The target is histone acetyltransferase HPA2 from Aliivibrio.

Target sequence: MDKIIFQRVTDCEYPSLFSIYKKYLKPTIEEALGWDELYQQQRFNQSYQKEWFDWIMYNGERLGIICTKPDAIRSTIHIHLLIVFEKYQNKGVGTAVMKCYQKHYSDAVTKSCLSAFKVNKSVINFYLSLGYQIVREDEHFVEMERSLCFSGYMGES

Starting binder: GISPSEAQLRFELAEIRHMLMRLEADLAESPPDATDRETRGIRRAIAALRTILEKYADIGKTDIAEAIAELNFLGSPEYNEEVAEILDDYFSQ

Here is the predicted structure of the unmutated complex.
Amino acid sequence: MDKIIFQRVTDCEYPSLFSIYKKYLKPTIEEALGWDELYQQQRFNQSYQKEWFDWIMYNGERLGIICTKPDAIRSTIHIHLLIVFEKYQNKGVGTAVMKCYQKHYSDAVTKSCLSAFKVNKSVINFYLSLGYQIVREDEHFVEMERSLCFSGYMGES
Amino acid sequence: GISPSEAQLRFELAEIRHMLMRLEADLAESPPDATDRETRGIRRAIAALRTILEKYADIGKTDIAEAIAELNFLGSPEYNEEVAEILDDYFSQ
Repeated sequence: MDKIIFQRVTDCEYPSLFSIYKKYLKPTIEEALGWDELYQQQRFNQSYQKEWFDWIMYNGERLGIICTKPDAIRSTIHIHLLIVFEKYQNKGVGTAVMKCYQKHYSDAVTKSCLSAFKVNKSVINFYLSLGYQIVREDEHFVEMERSLCFSGYMGES
Repeated sequence: GISPSEAQLRFELAEIRHMLMRLEADLAESPPDATDRETRGIRRAIAALRTILEKYADIGKTDIAEAIAELNFLGSPEYNEEVAEILDDYFSQ
């Protein structure tokens, strides 16, 4: 996975992204809250800028998509979506993507954060294994964060 | 299942509750006596979101169309321009 690259989604490709979002997120959203197709499509178009999406590429193949937004004021990179296509799941792709992505942002921001559905325990466990911590939670969501500064070793006291 | 409009309302209220939590965390990091424009806007947004969440706490007793319309108005400049700006900054996360 050393040769994972990120390829910006183009304007003509952006309209197809909602179908990918629906395929991978609808089951979780429907279980937790219910699913309104028109509302979810409007929210997707309003909440996610096309400039935040990259294809995850390996050997000329698309393994998934990642959607991230930097916040320079808070020195934070927010991960809105990380989708690894079903064919490539459980092969270390998500871990490799996150390690590559952290290298790009460790000089520009001090923190990485995300929100995850509480019901999606495998996603939460994935980010915990990468060193993220749950910092807040409510009925449906957890907020997770990881410091990117100095990856400092904290000695056990 | 639940109706599409109920699913929309449930999702919006869940996002509002989550946004409230983030706003409260940001306010807690500010000096308690801060009076700058952004901090005042955050306090006002928190108050508005708490009121709306309390009003619609029981979805089973809620007029769904009325609730959705009120949520749209709360996010509009016509309600309060400063609050609308704060909510817009936090809503799409």

Every structure and binding outcome here is a computed prediction, and none has been measured.

## Round 1: Position 30

What does Ser30Arg do to the binder's affinity for the target? Nothing discernible, by prediction. Ser30 sits in a binder loop with no lasting contact, and arginine there only brings a positive charge near the target's likewise positive Arg74. The starting design remains the reference, the best design so far, on which each new variant is built.

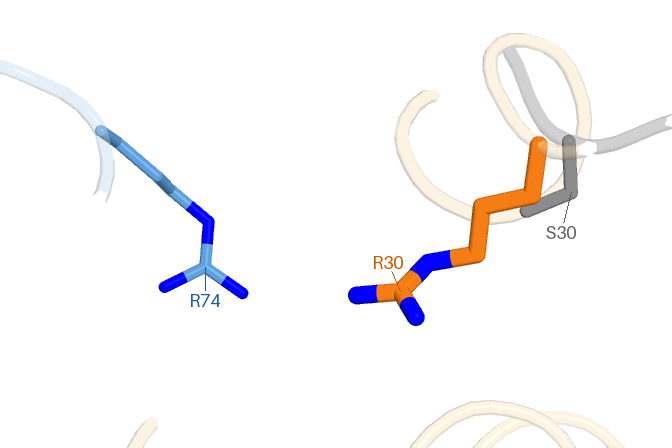
Ser30Arg near target Arg74, with the old side chain gray, the new one orange and target residues blue. The close-ups each come from a single predicted structure, whose polar contacts are dashed; a bond that most other predictions lack is treated as absent in the text.

## Round 2: Positions 2 and 17

Does the Ile2Leu+Arg17Glu variant still hold onto the target as well as before? Yes, it is predicted to hold about as well. Binder position 2 gives up a faint touch on target Leu33 and Gly34. In the binder's first helix, Glu17 rests against target Asp138 more fully than arginine does, but lies near the like charge of Glu139. Contacts elsewhere come and go, and we keep neither replacement.

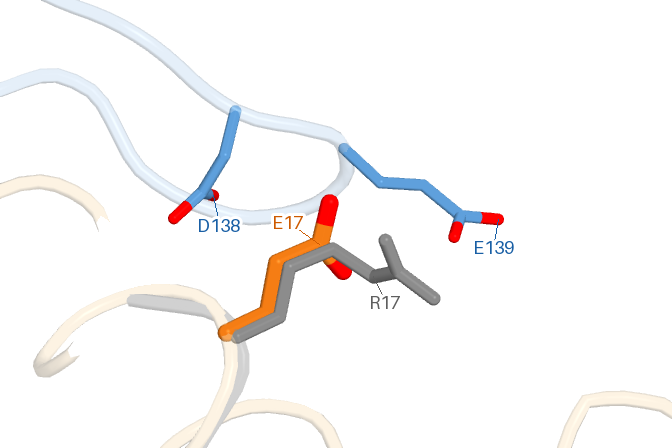
Arg17Glu beside target Asp138 and Glu139.

## Round 3: Positions 12 and 25

If we swap in Glu12Leu+Ala25Ile, does the binder hold on any differently? Yes, its predicted hold weakens, so the reference stands. Along the first helix, Ile25 reaches target Glu143 as well as Arg136, but Leu12 only grazes target Tyr39, which the glutamate leans on. Binder His18 also loses its hydrogen bond to target Asp138. The losses may outweigh the gains, though we cannot blame either replacement alone.

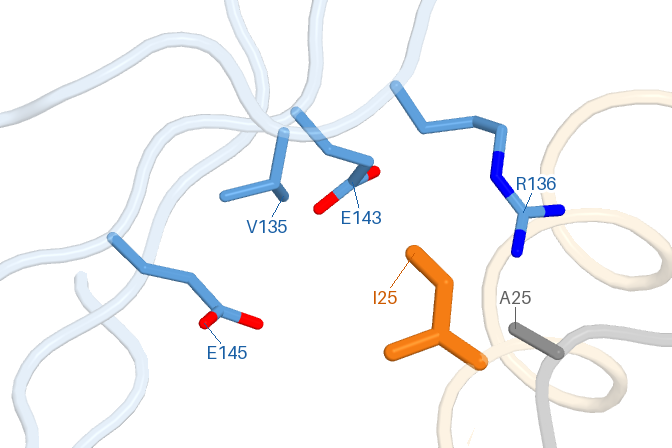
Ala25Ile with target Arg136 and Glu143.

## Round 4: Position 15

How does Glu15Leu affect affinity? Predicted affinity hardly moves. Glu15, in the binder's first helix, forms a salt bridge with target Arg43, while leucine loses the charge pairing but still lies against that arginine. The bridge therefore seems dispensable, at least when packing remains. Glu15 stays.

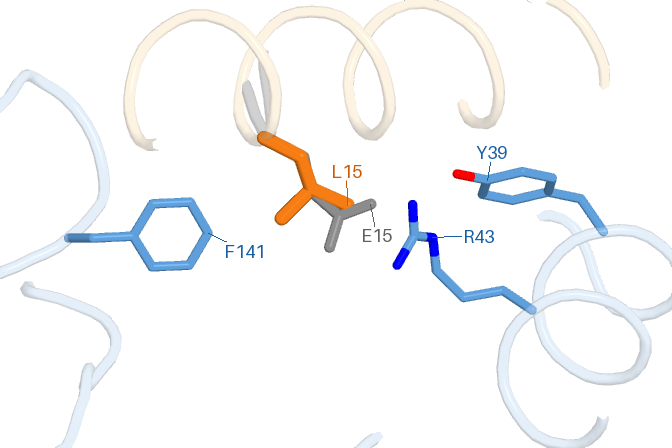
Glu15Leu among target Tyr39, Arg43 and Phe141.

## Round 5: Position 18

With His18Thr, does the binder hold on as well as before? No, it is predicted to hold far less well. From the first helix, His18 hydrogen-bonds to target Ser115 and Asp138 and rests on Phe141. A short, branched threonine may be unable to span that site, but the variant cannot be placed reliably on the target, so its contacts are unknown. We retain histidine.

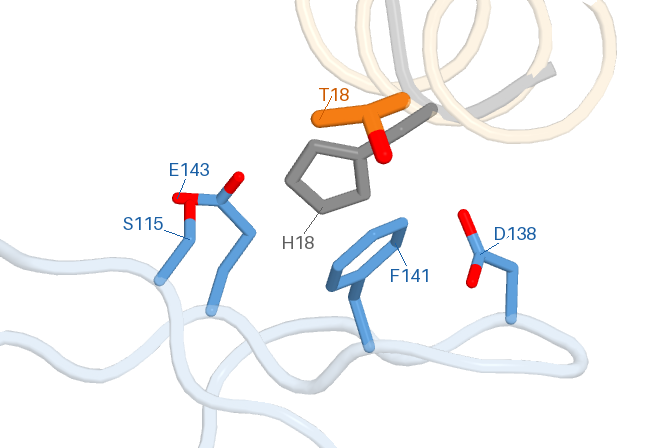
His18Thr laid onto the reference's pose, with target Ser115, Asp138 and Phe141.

## Round 6: Positions 22 and 90

Does swapping in Arg22Leu+Tyr90Gly change the binder's hold? Not really, as the prediction is much the same. Leu22 in the first helix meets target Glu143 as arginine does, and Gly90 in the fourth gives up only a glancing contact with target Arg74. Little seems to be at stake in either exchange, and the reference is unchanged.

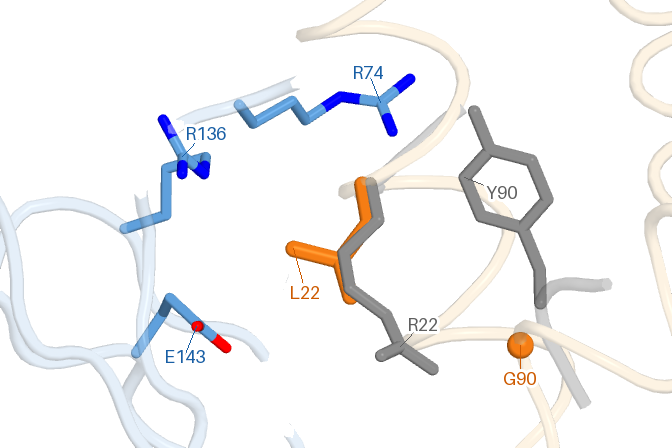
Arg22Leu+Tyr90Gly with target Arg74, Arg136 and Glu143.

## Round 7: Position 91

What is the effect of Phe91Arg on affinity? Predicted affinity increases. Phe91, in the binder's tail, has no stable partner, whereas arginine brushes target Arg43 and Ser47. Elsewhere, binder Asp26 settles against target Arg74. These modest changes do not clearly explain the gain, but Arg91 joins the reference.

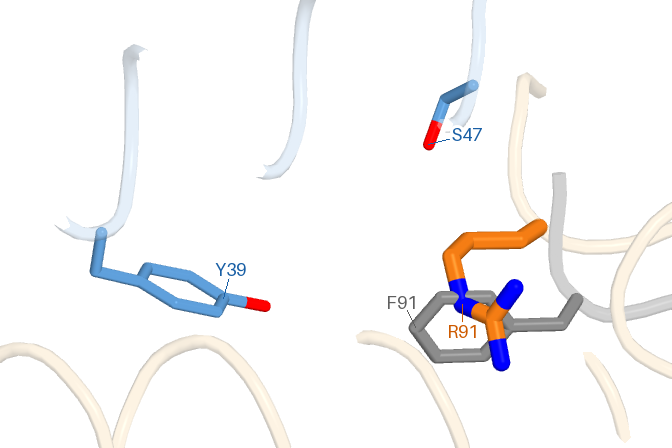
Phe91Arg near target Tyr39 and Ser47.

## Round 8: Positions 5 and 12

Does the Ser5Pro+Glu12Met variant hold on as well as the reference? Yes, and the prediction is better still. Pro5 skims target Asp36 as serine does, and Met12 keeps the contact with target Tyr39. Proline may steady the start of the first helix, and flexible, nonpolar methionine may suit an aromatic ring better than glutamate. We cannot divide the credit, and both go forward.

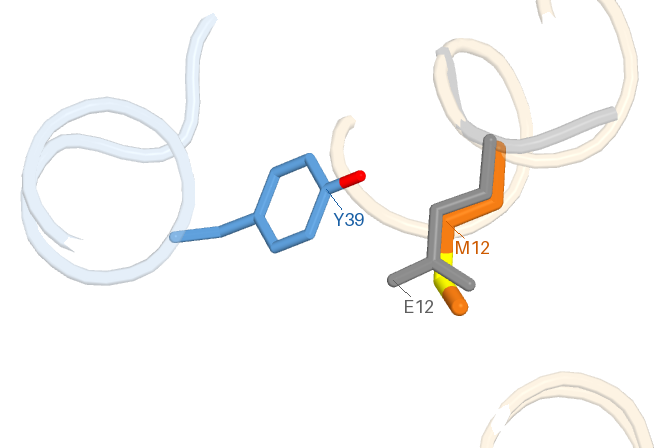
Glu12Met beside target Tyr39.

## Round 9: Position 11

If we introduce Phe11Thr, is the hold any different? Yes, the binder is predicted to lose some grip. From the first helix, Phe11 nestles among target Ile29, Leu33, Tyr39, Gln40 and Arg43. Threonine reaches only Leu33 and Tyr39, presumably leaving empty much of the space that the ring fills. Phenylalanine stays.

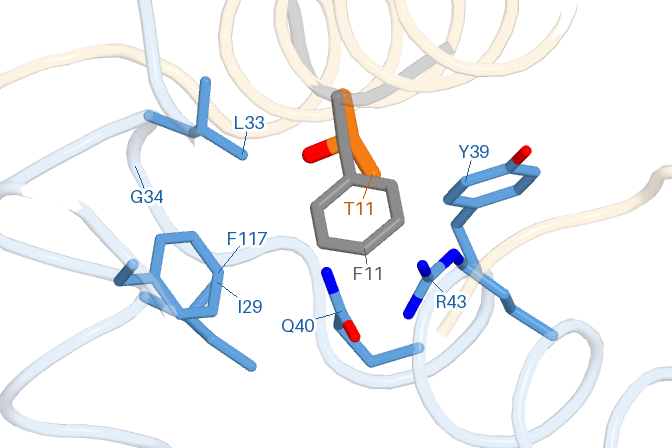
Phe11Thr among target Ile29, Leu33, Tyr39, Gln40 and Arg43.

## Round 10: Position 14

What happens to affinity with Ala14Ile? Computed affinity falls sharply. Ala14, a helical turn beyond binder Phe11, sits against target Leu33 and His140, and isoleucine reaches Phe141 as well. The likely trouble is that a branched side chain crowds a space suited to a methyl group, so added contact need not mean a better fit. We keep alanine.

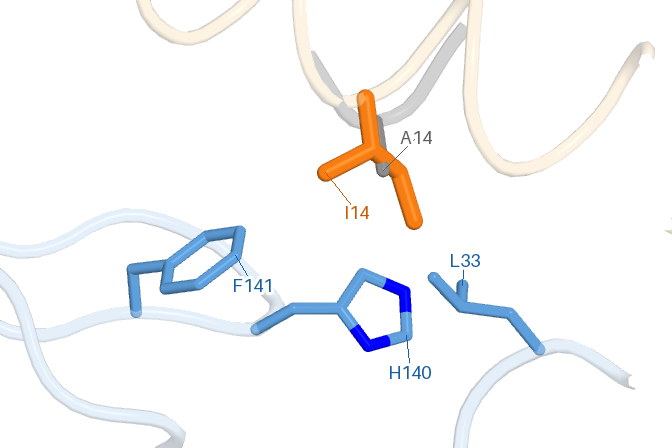
Ala14Ile with target Leu33, His140 and Phe141.

## Round 11: Positions 8 and 14

Does the binder keep its hold with Gln8Ile+Ala14Met? No, the modelled hold is much weaker, and we carry neither forward. Ile8 preserves the contacts with target Asp36 and Tyr39, while Met14 extends to target Phe141, and binder His18 loses its hydrogen bond to target Asp138. Crowding at position 14 would agree with the previous round, although Ile8 may contribute.

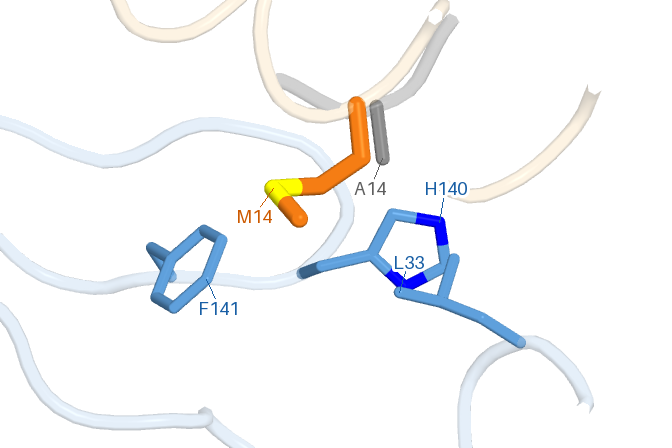
Ala14Met with target Leu33, His140 and Phe141.

## Round 12: Position 93

If we swap in Gln93Ile, does the binder hold on differently? Yes, it is predicted to hold better. Gln93, at the tip of the tail, scarcely meets target His80. Isoleucine lies against target Phe141, while its backbone hydrogen-bonds to Arg43, Tyr48 and His80. The backbone of binder Ser92 also bonds to target His78. The nonpolar side chain plausibly seats the tail so that these bonds can form. This variant becomes the reference.

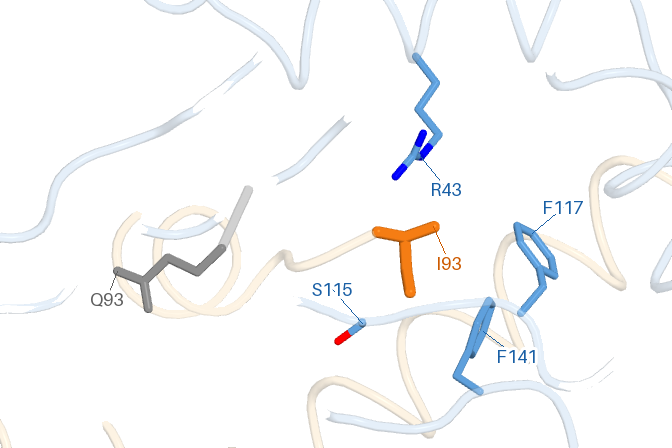
Gln93Ile, with the earlier binder laid onto the new pose, near target Arg43, Ser115, Phe117 and Phe141.

## Round 13: Position 18

How does affinity respond to His18Asn? There is no discernible predicted effect. Asparagine gives up histidine's hydrogen bonds to target Ser115 and Asp138, but stays against Phe141 and bonds to Glu143. Set beside threonine, tried on an earlier reference, this suggests that the site needs a polar group with enough reach. His18 remains.

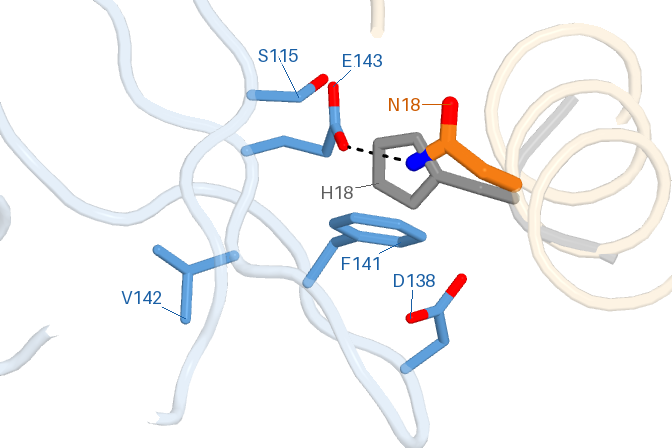
His18Asn among target Ser115, Asp138, Phe141 and Glu143.

## Round 14: Positions 10 and 88

Does the Arg10Asn+Asp88Trp variant still hold on as well? Yes, about equally in the prediction. Like arginine, Asn10 in the first helix touches target Leu33 and hydrogen-bonds to its backbone. In the fourth helix, Asp88 grazes target Lys69, whereas tryptophan spreads over Ser47, Gln49 and Trp52. The extra surface brings no evident benefit, and the reference stands.

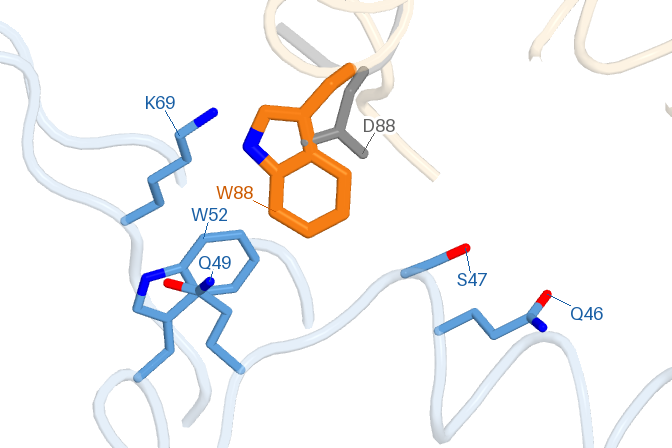
Asp88Trp with target Ser47, Gln49, Trp52 and Lys69.

## Round 15: Position 88

Does Asp88Leu make any difference to the hold? Not really, for the computed hold is about the same. Leucine only skims target Gln46, Ser47 and Lys69, and binder Ile93 loses its backbone bond to target His80. Position 88 appears tolerant of very different side chains, and we leave it as aspartate.

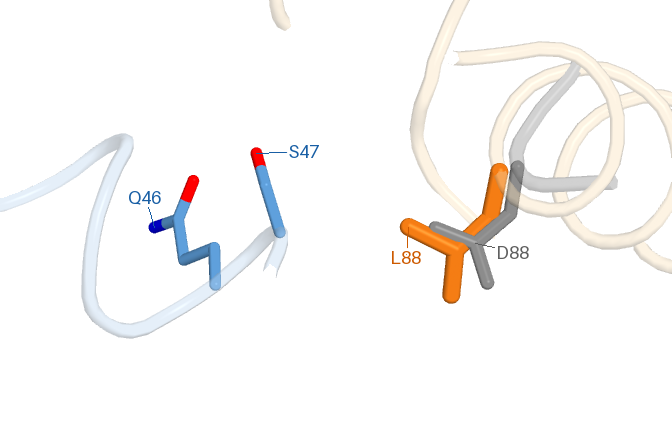
Asp88Leu beside target Gln46 and Ser47.

## Round 16: Position 93

What effect does Ile93Asn have on affinity? Predicted affinity decreases. Asparagine makes only faint contact with target His80 and Ser115, losing both the fit against Phe141 and the backbone bonds to Arg43, Tyr48 and His80. As with glutamine, a polar amide seems unable to anchor the tail, so Ile93 stays.

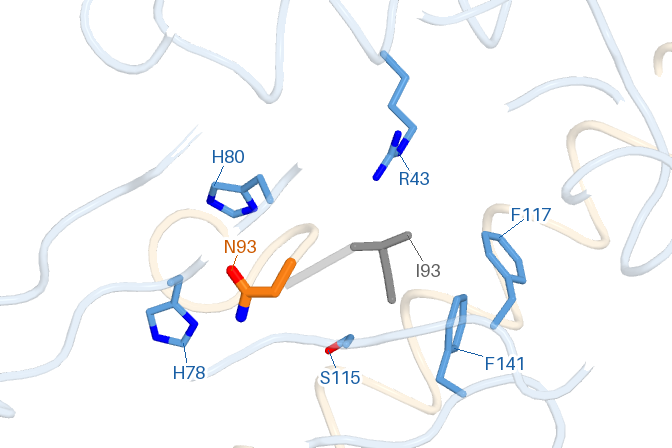
Ile93Asn among target Arg43, His80, Ser115 and Phe141.

## Round 17: Positions 14 and 15

With Ala14Gly+Glu15Asp, is the hold as good as before? No, the binder is expected to hold less well. Asp15 preserves the salt bridge to target Arg43, but Gly14 loses target His140 and barely reaches Leu33 and Phe141. The missing methyl group may matter, and both new residues generally favor helices less, so the cause could be shared. Neither is kept.

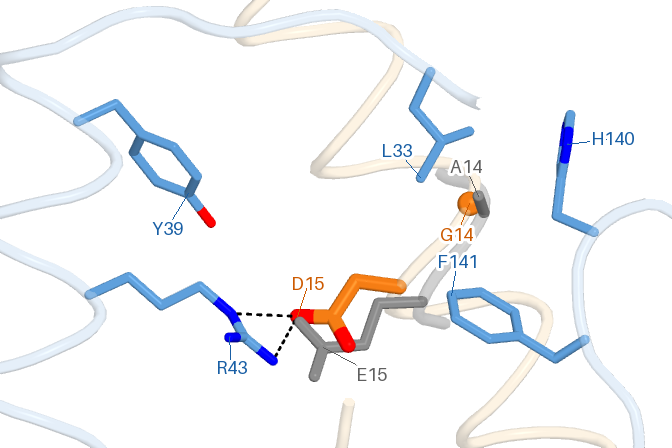
Ala14Gly+Glu15Asp with target Leu33, Arg43, His140 and Phe141.

## Round 18: Position 8

If we swap in Gln8Arg, does the hold change? Not appreciably, by prediction. Arg8 keeps glutamine's contacts with target Asp36 and Tyr39 and adds a salt bridge to Asp36. The cost of drawing those charges away from water may cancel their attraction. Gln8 stays.

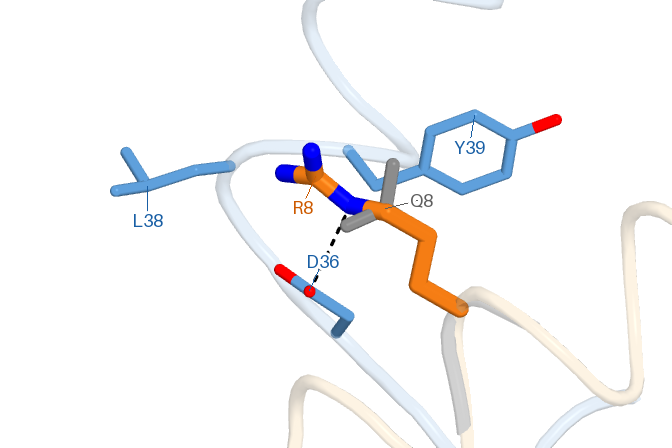
Gln8Arg near target Asp36, Leu38 and Tyr39.

## What the target asks of a binder

The best design carries Ser5Pro+Glu12Met+Phe91Arg+Gln93Ile and is predicted to bind far better than the start.

Its sequence: GISPPEAQLRFMLAEIRHMLMRLEADLAESPPDATDRETRGIRRAIAALRTILEKYADIGKTDIAEAIAELNFLGSPEYNEEVAEILDDYRSI

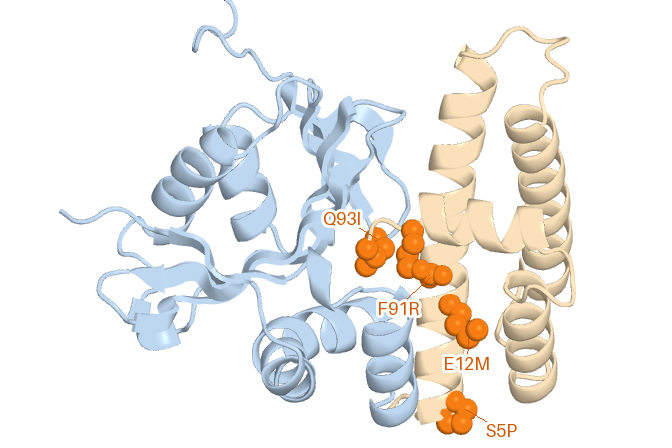
The whole final complex, with the target pale blue, the binder pale orange and the side chains that differ from the start as orange spheres.

The predictions favor an interface carried by the binder's first helix and its tail. In the helix, they prefer a large aromatic side chain at position 11, among target Ile29, Leu33 and Tyr39, and alanine at 14, against target Leu33 and His140. Position 18 does best with histidine or asparagine, which can rest on target Phe141 while hydrogen-bonding nearby. Pro5 and Met12 are favored as a pair.

In the tail, the predictions favor nonpolar isoleucine at 93, against target Phe141, with its backbone bonded to the surrounding polar residues. They also prefer arginine to phenylalanine at 91, for reasons that remain unclear.

Added contacts at binder positions 8 and 88 show no predicted advantage. The changes that the predictions warn against are bulk at 14, possibly glycine there too, threonine at 11 or 18, and a polar amide at 93.